Scientist: What surface does this minibinder cover on its target, an isochorismatase-like domain-containing protein?

The target sequence: MNEAGLCDALLIIDLQNGVCYGETQLHHLDELIIRVNQKIECYHKAKRTIIFVQHNDADLVKNTQSWSLIPKLQTEKGTHFVQKQHANSFYQTDLDLILKKHQVQTIEICGAQTEYCIDATIKMAHGLGYRLFLEKSLTSTYDNDFMSARQTIGFYEGIWAQRFLTLV

The starting binder: NSMTEEEYQALRAQQQELGARARAAGPKEAEEIRQEAVDYILELFKKFPDSDVERMLEYLREAFDQ

This is the structural model for those sequences.
């Protein structure tokens, strides 16, 4: 992070209609959208790289409503849009090339889902040598058979902090 | 650019008014009113991006999640 408390890039993962509005709504979705939009404003004002990642699969078909980013997100301020077919946002994508072209060393990560695409991407980015930052509660997910969404978020933040990223 | 104390209190009052409207409405209209409250906060960040997001979210919760 520099003087303004911003990273070289903001990486926003999978905030798509079909991800966030399943059978239920993603945990604290409205608050997540508000927090992410504030980040977009700050990074845009500072002329920093803003990357949206979108997952593609049988339920998230390119150019459909389910695949599309949530309408309330300020996607017009995005620098790049990366399409992926695996949880790891780097796997078989241009993400690493884009980050290197912009000389990115520090990345702030946010989005969904905490235990799937966020976790996979954090661990790969750490292994590739990027310095990562996550603001507490800037990822989210759904309840599962073992834990509530809130418990899952806290559990993964506990794993990541000081081992893979700086939790802020 | 951050909001002033007066602007925070105006937001709090506006959120409370929307919450009261939502409580008096049916489920579909209540959700539309909640989204109006979310949109109002999003517009404030376009003008005041350095504002205290946690404080604004506290006002949203006060109005809708009790």
């Amino acid at each position: 992070m520099n003087e303004a408390g911003l990273c070289d890039a903001l990486l926003i993962i999978d905030l798509q209609n079909g991800v966030c509005y399943g059978e239920t709504q993603l945990h604290h979705l409205d608050e997540l959208i508000i927090r992410v939009n504030q980040k977009i404003e700050c990074y845009h004002k500072a002329k920093r790289t803003i990357i949206f990642v979108q997952h593609n699969d049988a339920d998230l078909v390119k150019n459909t409503q389910s695949w599309s980013l949530i309408p309330k997100l300020q996607t017009e301020k995005g620098t790049h849009f990366v399409q992926k077919q695996h949880a790891n946002s780097f796997y078989q994508t241009d993400l690493d090339l884009i980050l290197k072209k912009h000389q990115v060393q520090t990345i702030e990560i946010c989005g969904a889902q905490t235990e799937y695409c966020i976790d996979a991407t954090i661990k790969m980015a750490h292994g590739l040598g990027y310095r990562l930052f996550l603001e507490k509660s800037l990822t989210s997910t759904y309840d599962n058979d073992f834990m509530s969404a809130r418990q899952t978020i806290g559990f993964y933040e506990g794993i990541w902090a000081q081992r893979f990223l700086t939790l802020v | 650019n951050s909001m002033t104390e007066e602007e925070y209190q105006a937001l709090r009052a506006q959120q409370q008014e929307l919450g009261a409207r939502a409580r008096a409405a049916g489920p579909k209209e209540a959700e539309e009113i909640r989204q109006e409250a979310v949109d109002y906060i999003l517009e404030l960040f376009k003008k005041f991006p350095d504002s205290d997001v946690e404080r604004m979210l506290e006002y949203l919760r006060e109005a809708f999640d009790q």

Colleague: Mostly one helical face. The target's I34 offers a hydrophobic patch, with D30, E31, R35 and Q38 around it and K72 on a nearby loop. The binder covers it with helices 2 and 3 and the loop between them. All structures and outcomes here are computed, not measured.

Scientist: With the starting design as the reference, what does L57I do in binder helix 3?

Colleague: Predicted binding is unchanged, so the reference stays. Isoleucine touches the target's E31, I34 and R35, just as leucine does.

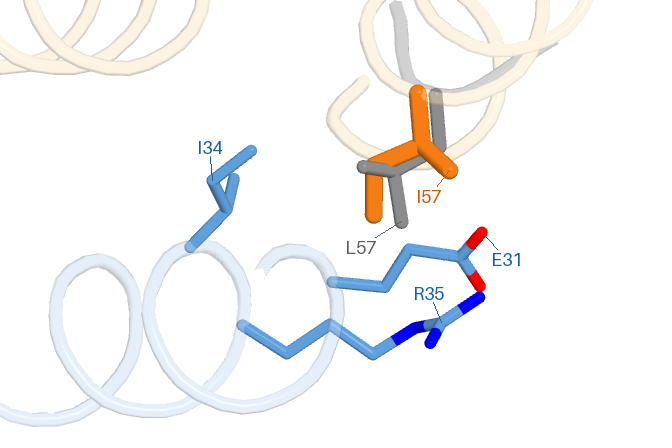
L57I beside target E31, I34 and R35, with the old side chain gray, the new one orange and target residues blue. Dashes in these pictures mark polar contacts in a single prediction; the text follows the consensus of the predictions, so the two can differ.

Scientist: And S51N in the binder's loop, with L57Y?

Colleague: That variant is far less likely to bind, by the model. It has no reliable placement, so its contacts are unknown. In the reference, binder S51 makes a backbone hydrogen bond to target Q38. Tyrosine may crowd leucine's site, but either swap could be responsible.

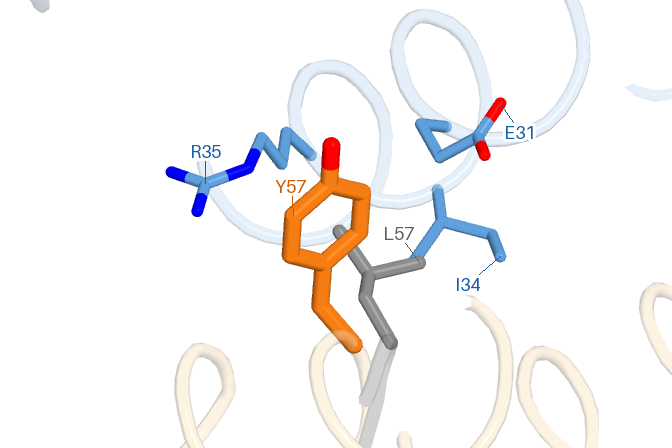
L57Y with target E31, I34 and R35.

Scientist: What about F48M, in the same loop?

Colleague: Predicted binding is greatly reduced, again without a trustworthy pose. Binder F48 has no consistent target contact, so the interface doesn't explain this. Its ring may support the binder's own shape.

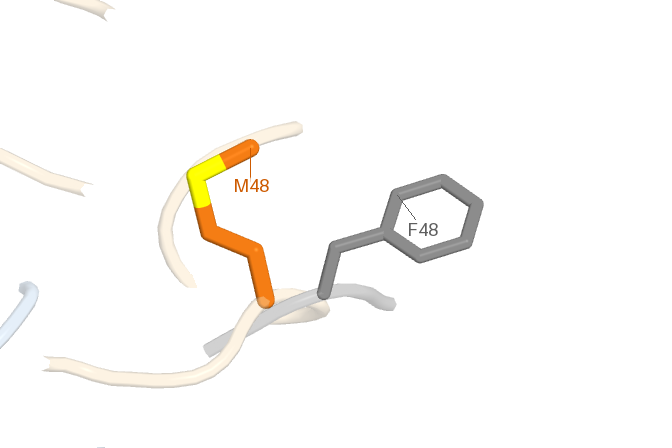
F48M overlaid on the earlier design's pose, with no target residue close enough to draw.

Scientist: Suppose we combine F45Q in helix 2 with L60F in helix 3.

Colleague: The pair is predicted to strengthen binding and becomes the reference. Glutamine keeps phenylalanine's contacts with target I34 and Q38, adding hydrogen bonds to the I34 backbone and to Q38. Binder L60 only grazes target I34, whereas the larger F60 rests against target D30. Either swap could supply the gain.

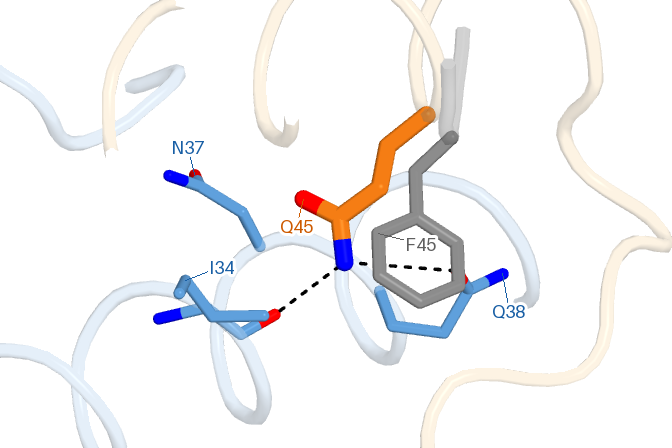
F45Q with target I34, N37 and Q38.

Scientist: From there, Q45G with F60W?

Colleague: This is expected to be a weaker binder. Glycine gives up both hydrogen bonds and the packing, merely brushing target E41, and it tends to destabilize helices. Tryptophan reaches target E31 as well as D30. I suspect the glycine, though the swaps aren't separated.

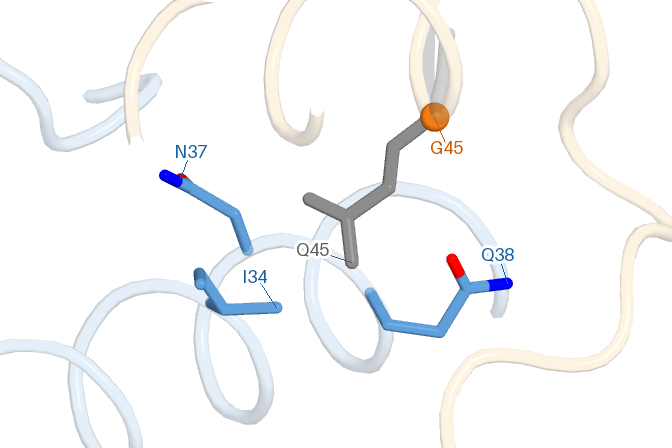
Q45G with target I34, N37 and Q38.

Scientist: What happens with Q15L, in binder helix 1?

Colleague: Predicted binding is improved, and the swap joins the reference. Neither residue has a lasting contact with the target. Leucine might stabilize the binder's fold, but that is an inference.

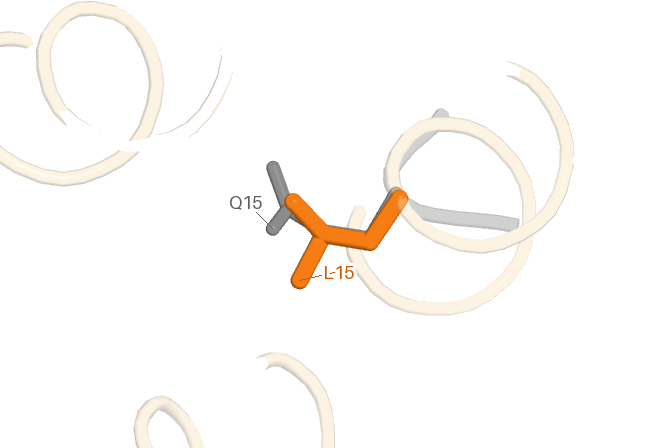
Q15L, with no target residue near enough to show.

Scientist: And L57I again, now with S51G?

Colleague: Together they are predicted to boost binding, and both are kept. Isoleucine retains the same three target neighbors, and glycine, like serine in this reference, only skims target Q38. Binder P49 gains contact with target E41 and K45, and binder Q35 with target K72. Since L57I alone is neutral on the starting design, glycine may be letting the loop settle, though the background differs.

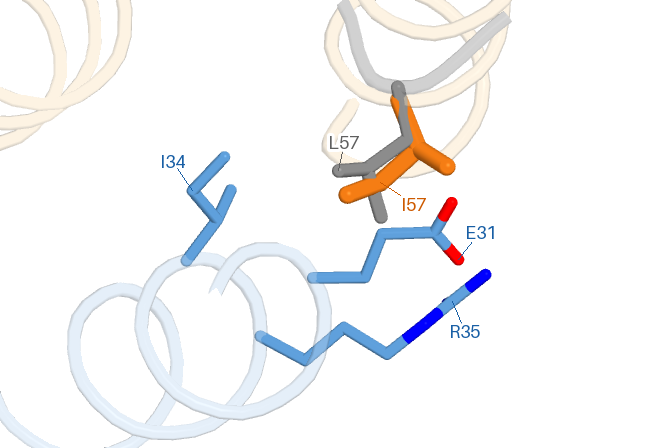
L57I with target E31, I34 and R35.

Scientist: How do D39N and Q45K fare in helix 2?

Colleague: They are predicted to diminish binding sharply. Binder D39's salt bridge with target K72 becomes just a hydrogen bond. Lysine still bonds to target Q38 but loses glutamine's bond to the I34 backbone, and binder P49 loses its backbone bond to target Q38. Both swaps may cost something.

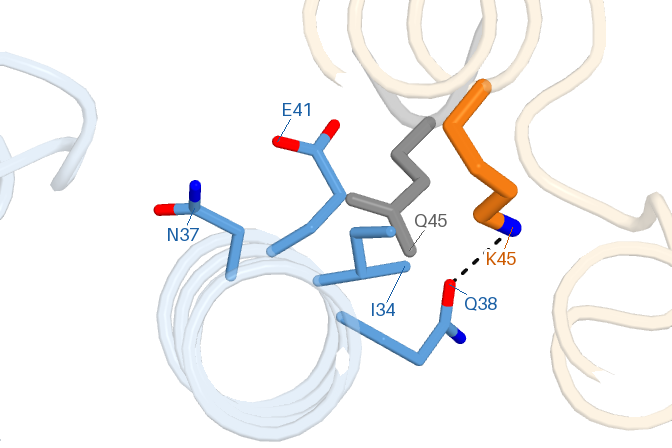
Q45K with target I34, N37, Q38 and E41.

Scientist: What about L42F in that helix?

Colleague: By the model, it is much less likely to bind. Leucine nestles among target I33, I34, N37 and K72, while phenylalanine keeps only N37. The rigid ring probably cannot fit where the branched chain sits.

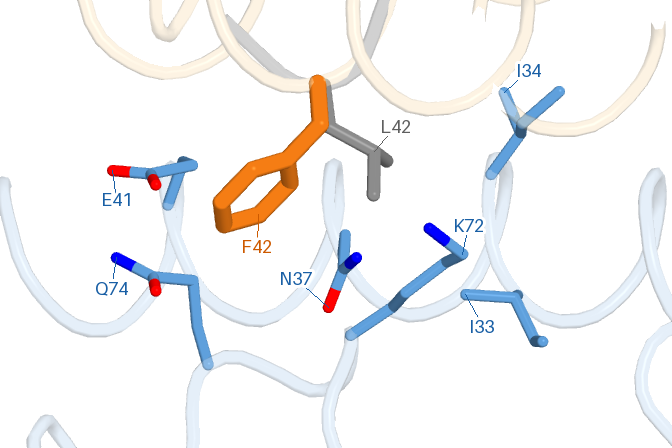
L42F with target I33, I34, N37, E41, K72 and Q74.

Scientist: And Q45Y?

Colleague: Expect a much weaker binder. Tyrosine hydrogen-bonds to target Q38 and reaches E41, but loses the bond to the I34 backbone. Binder L42 also leaves target I33, and binder P49 loses its hold on target Q38 and E41, suggesting that tyrosine disturbs its neighbors.

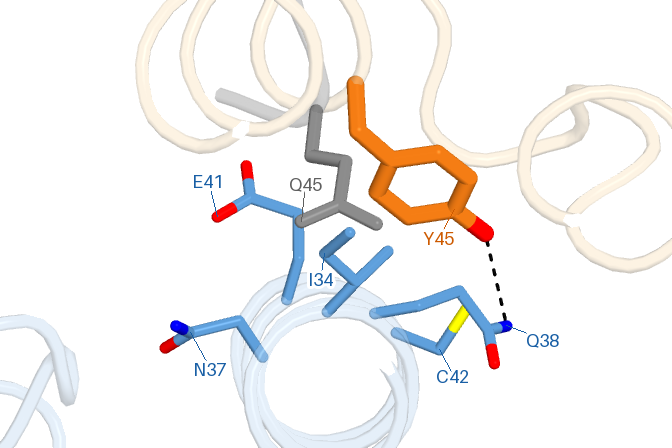
Q45Y with target I34, N37, Q38, E41 and C42.

Scientist: Take Q35W in helix 2 with P49N in the loop.

Colleague: Predicted binding is reduced. Tryptophan spreads across target Q25, L29, D30, I33 and K72, but gives up glutamine's hydrogen bond to D30. Asparagine loses proline's backbone bond to target Q38 and its contact with E41, hardly reaching K45. The broader tryptophan contact apparently doesn't offset these losses.

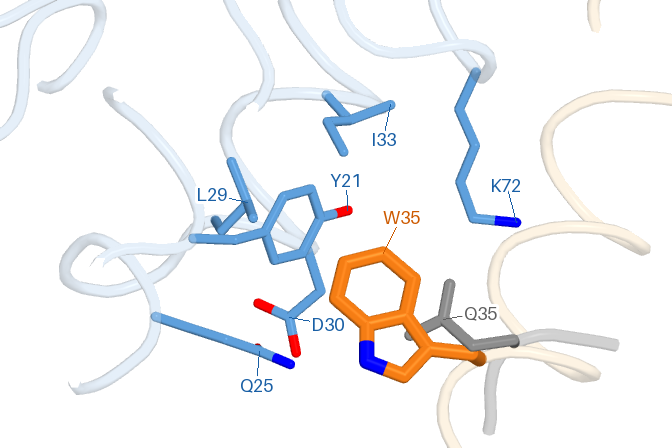
Q35W with target Y21, Q25, L29, D30, I33 and K72.

Scientist: What of R34K with L42Y, both in helix 2?

Colleague: The variant is predicted to weaken binding greatly. Lysine preserves arginine's salt bridge to target D30. Tyrosine makes new hydrogen bonds to target E41, Q74 and K77, but abandons I33, I34 and K72. That resembles L42F, so the ring is the likelier cause.

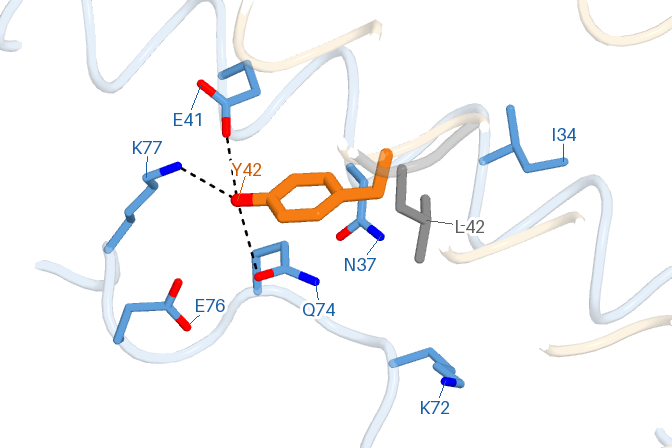
L42Y with target I34, N37, E41, K72, Q74, E76 and K77.

Scientist: And Q45F together with F48Y?

Colleague: Predicted binding is about the same, and the reference stands. Phenylalanine trades glutamine's hydrogen bonds for nonpolar contact with target I34 and Q38. Binder Y48 loses a faint touch on target Q38 but remains aromatic, while binder G51 gains a backbone bond to that residue. So glutamine isn't indispensable at binder position 45, and ring size alone seems not to explain Q45Y.

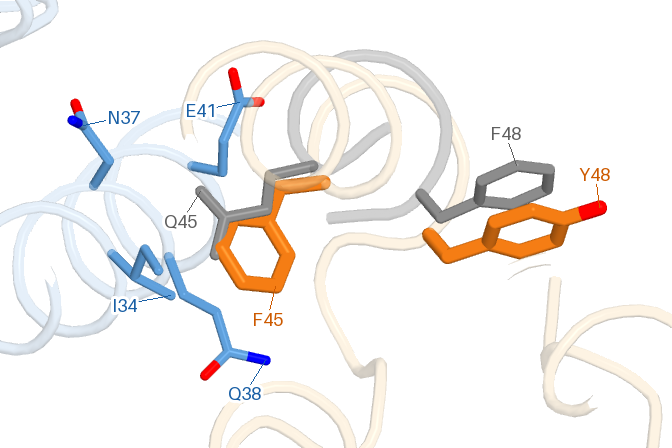
Q45F and F48Y with target I34, N37, Q38 and E41.

Scientist: What does R34T do?

Colleague: It is less likely to bind, by the model. Short, neutral threonine scarcely reaches target D30, and losing arginine's salt bridge there is the probable cost.

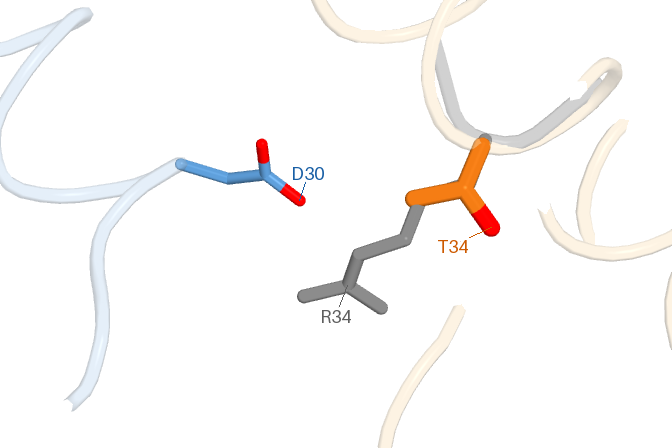
R34T with target D30.

Scientist: How about V38Y, one turn along helix 2?

Colleague: Predicted binding drops steeply. Valine lies against target D30 and K72, whereas tyrosine touches D30 and I34, and binder L42 loses target I33. The bulky ring may unsettle a closely fitted patch.

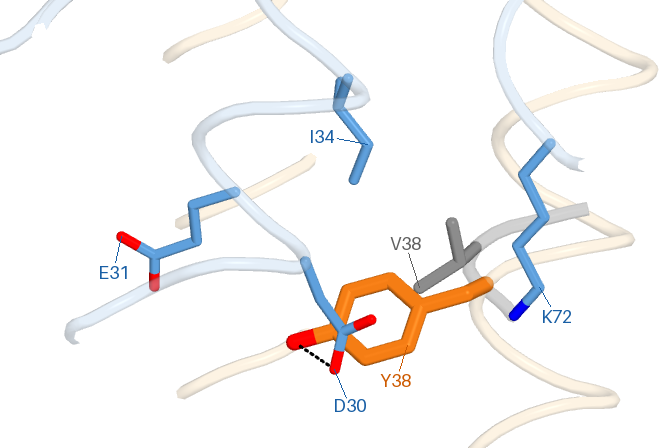
V38Y with target D30, E31, I34 and K72.

Scientist: And Q35H with Q45D?

Colleague: That is expected to be a far weaker binder. Histidine stays against target K72 but loses the hydrogen bond to D30. Aspartate touches target Q38 with neither of glutamine's hydrogen bonds, perhaps because it is shorter. The blame can't be divided.

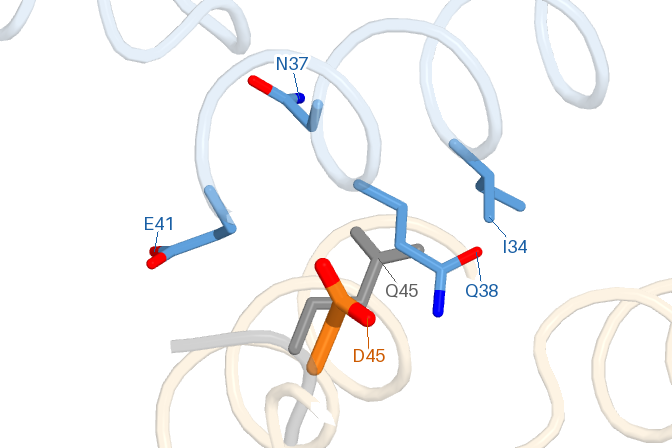
Q45D with target I34, N37, Q38 and E41.

Scientist: What about Q45R?

Colleague: It is predicted to diminish binding strongly. Arginine touches target Q38 but loses both hydrogen bonds, while binder Q35, L42 and P49 each lose a contact. Phenylalanine manages without those bonds, so a charge beside hydrophobic target I34 may be the trouble, consistent with the lysine and aspartate variants.

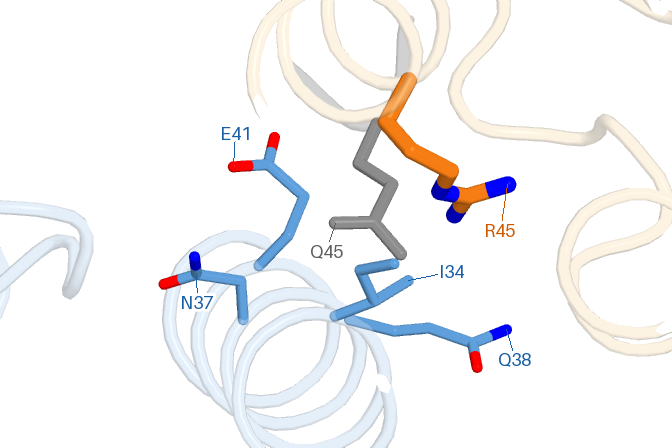
Q45R with target I34, N37, Q38 and E41.

Scientist: Which design comes out best overall?

Colleague: The one carrying Q15L, F45Q, S51G, L57I and L60F. It is far more likely to bind than the start, by the model, and its interface is predicted with confidence.

Its sequence: NSMTEEEYQALRAQLQELGARARAAGPKEAEEIRQEAVDYILELQKKFPDGDVERMIEYFREAFDQ

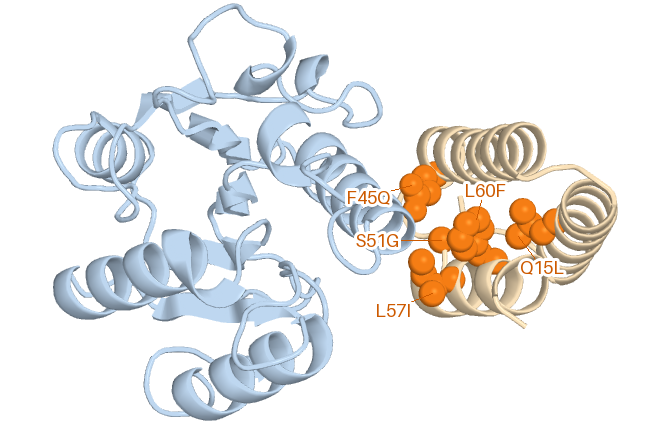
The final complex, with the target pale blue, the binder pale orange and side chains that differ from the start as orange spheres.

Scientist: So what does this target want from a binder?

Colleague: The predictions favor aliphatic side chains around target I34, namely binder I41, L42 and V53, with leucine or isoleucine at 57, and a small valine at 38. Binder position 45 suits glutamine, or phenylalanine in the setting tried. Around that core, they favor binder R34 pairing with target D30. The best design also has binder Q35 and F60 against target D30, and salt bridges from binder D39, D50, E54 and R61 to target K72, K45, R35 and E31 respectively, though none is tested alone. In the binder, they favor a loop with an aromatic residue at 48, proline at 49 and possibly glycine at 51, plus leucine at 15, away from the interface. They disfavor rings at binder positions 38 and 42, a short neutral residue at 34, and tyrosine, charged residues or probably glycine at 45.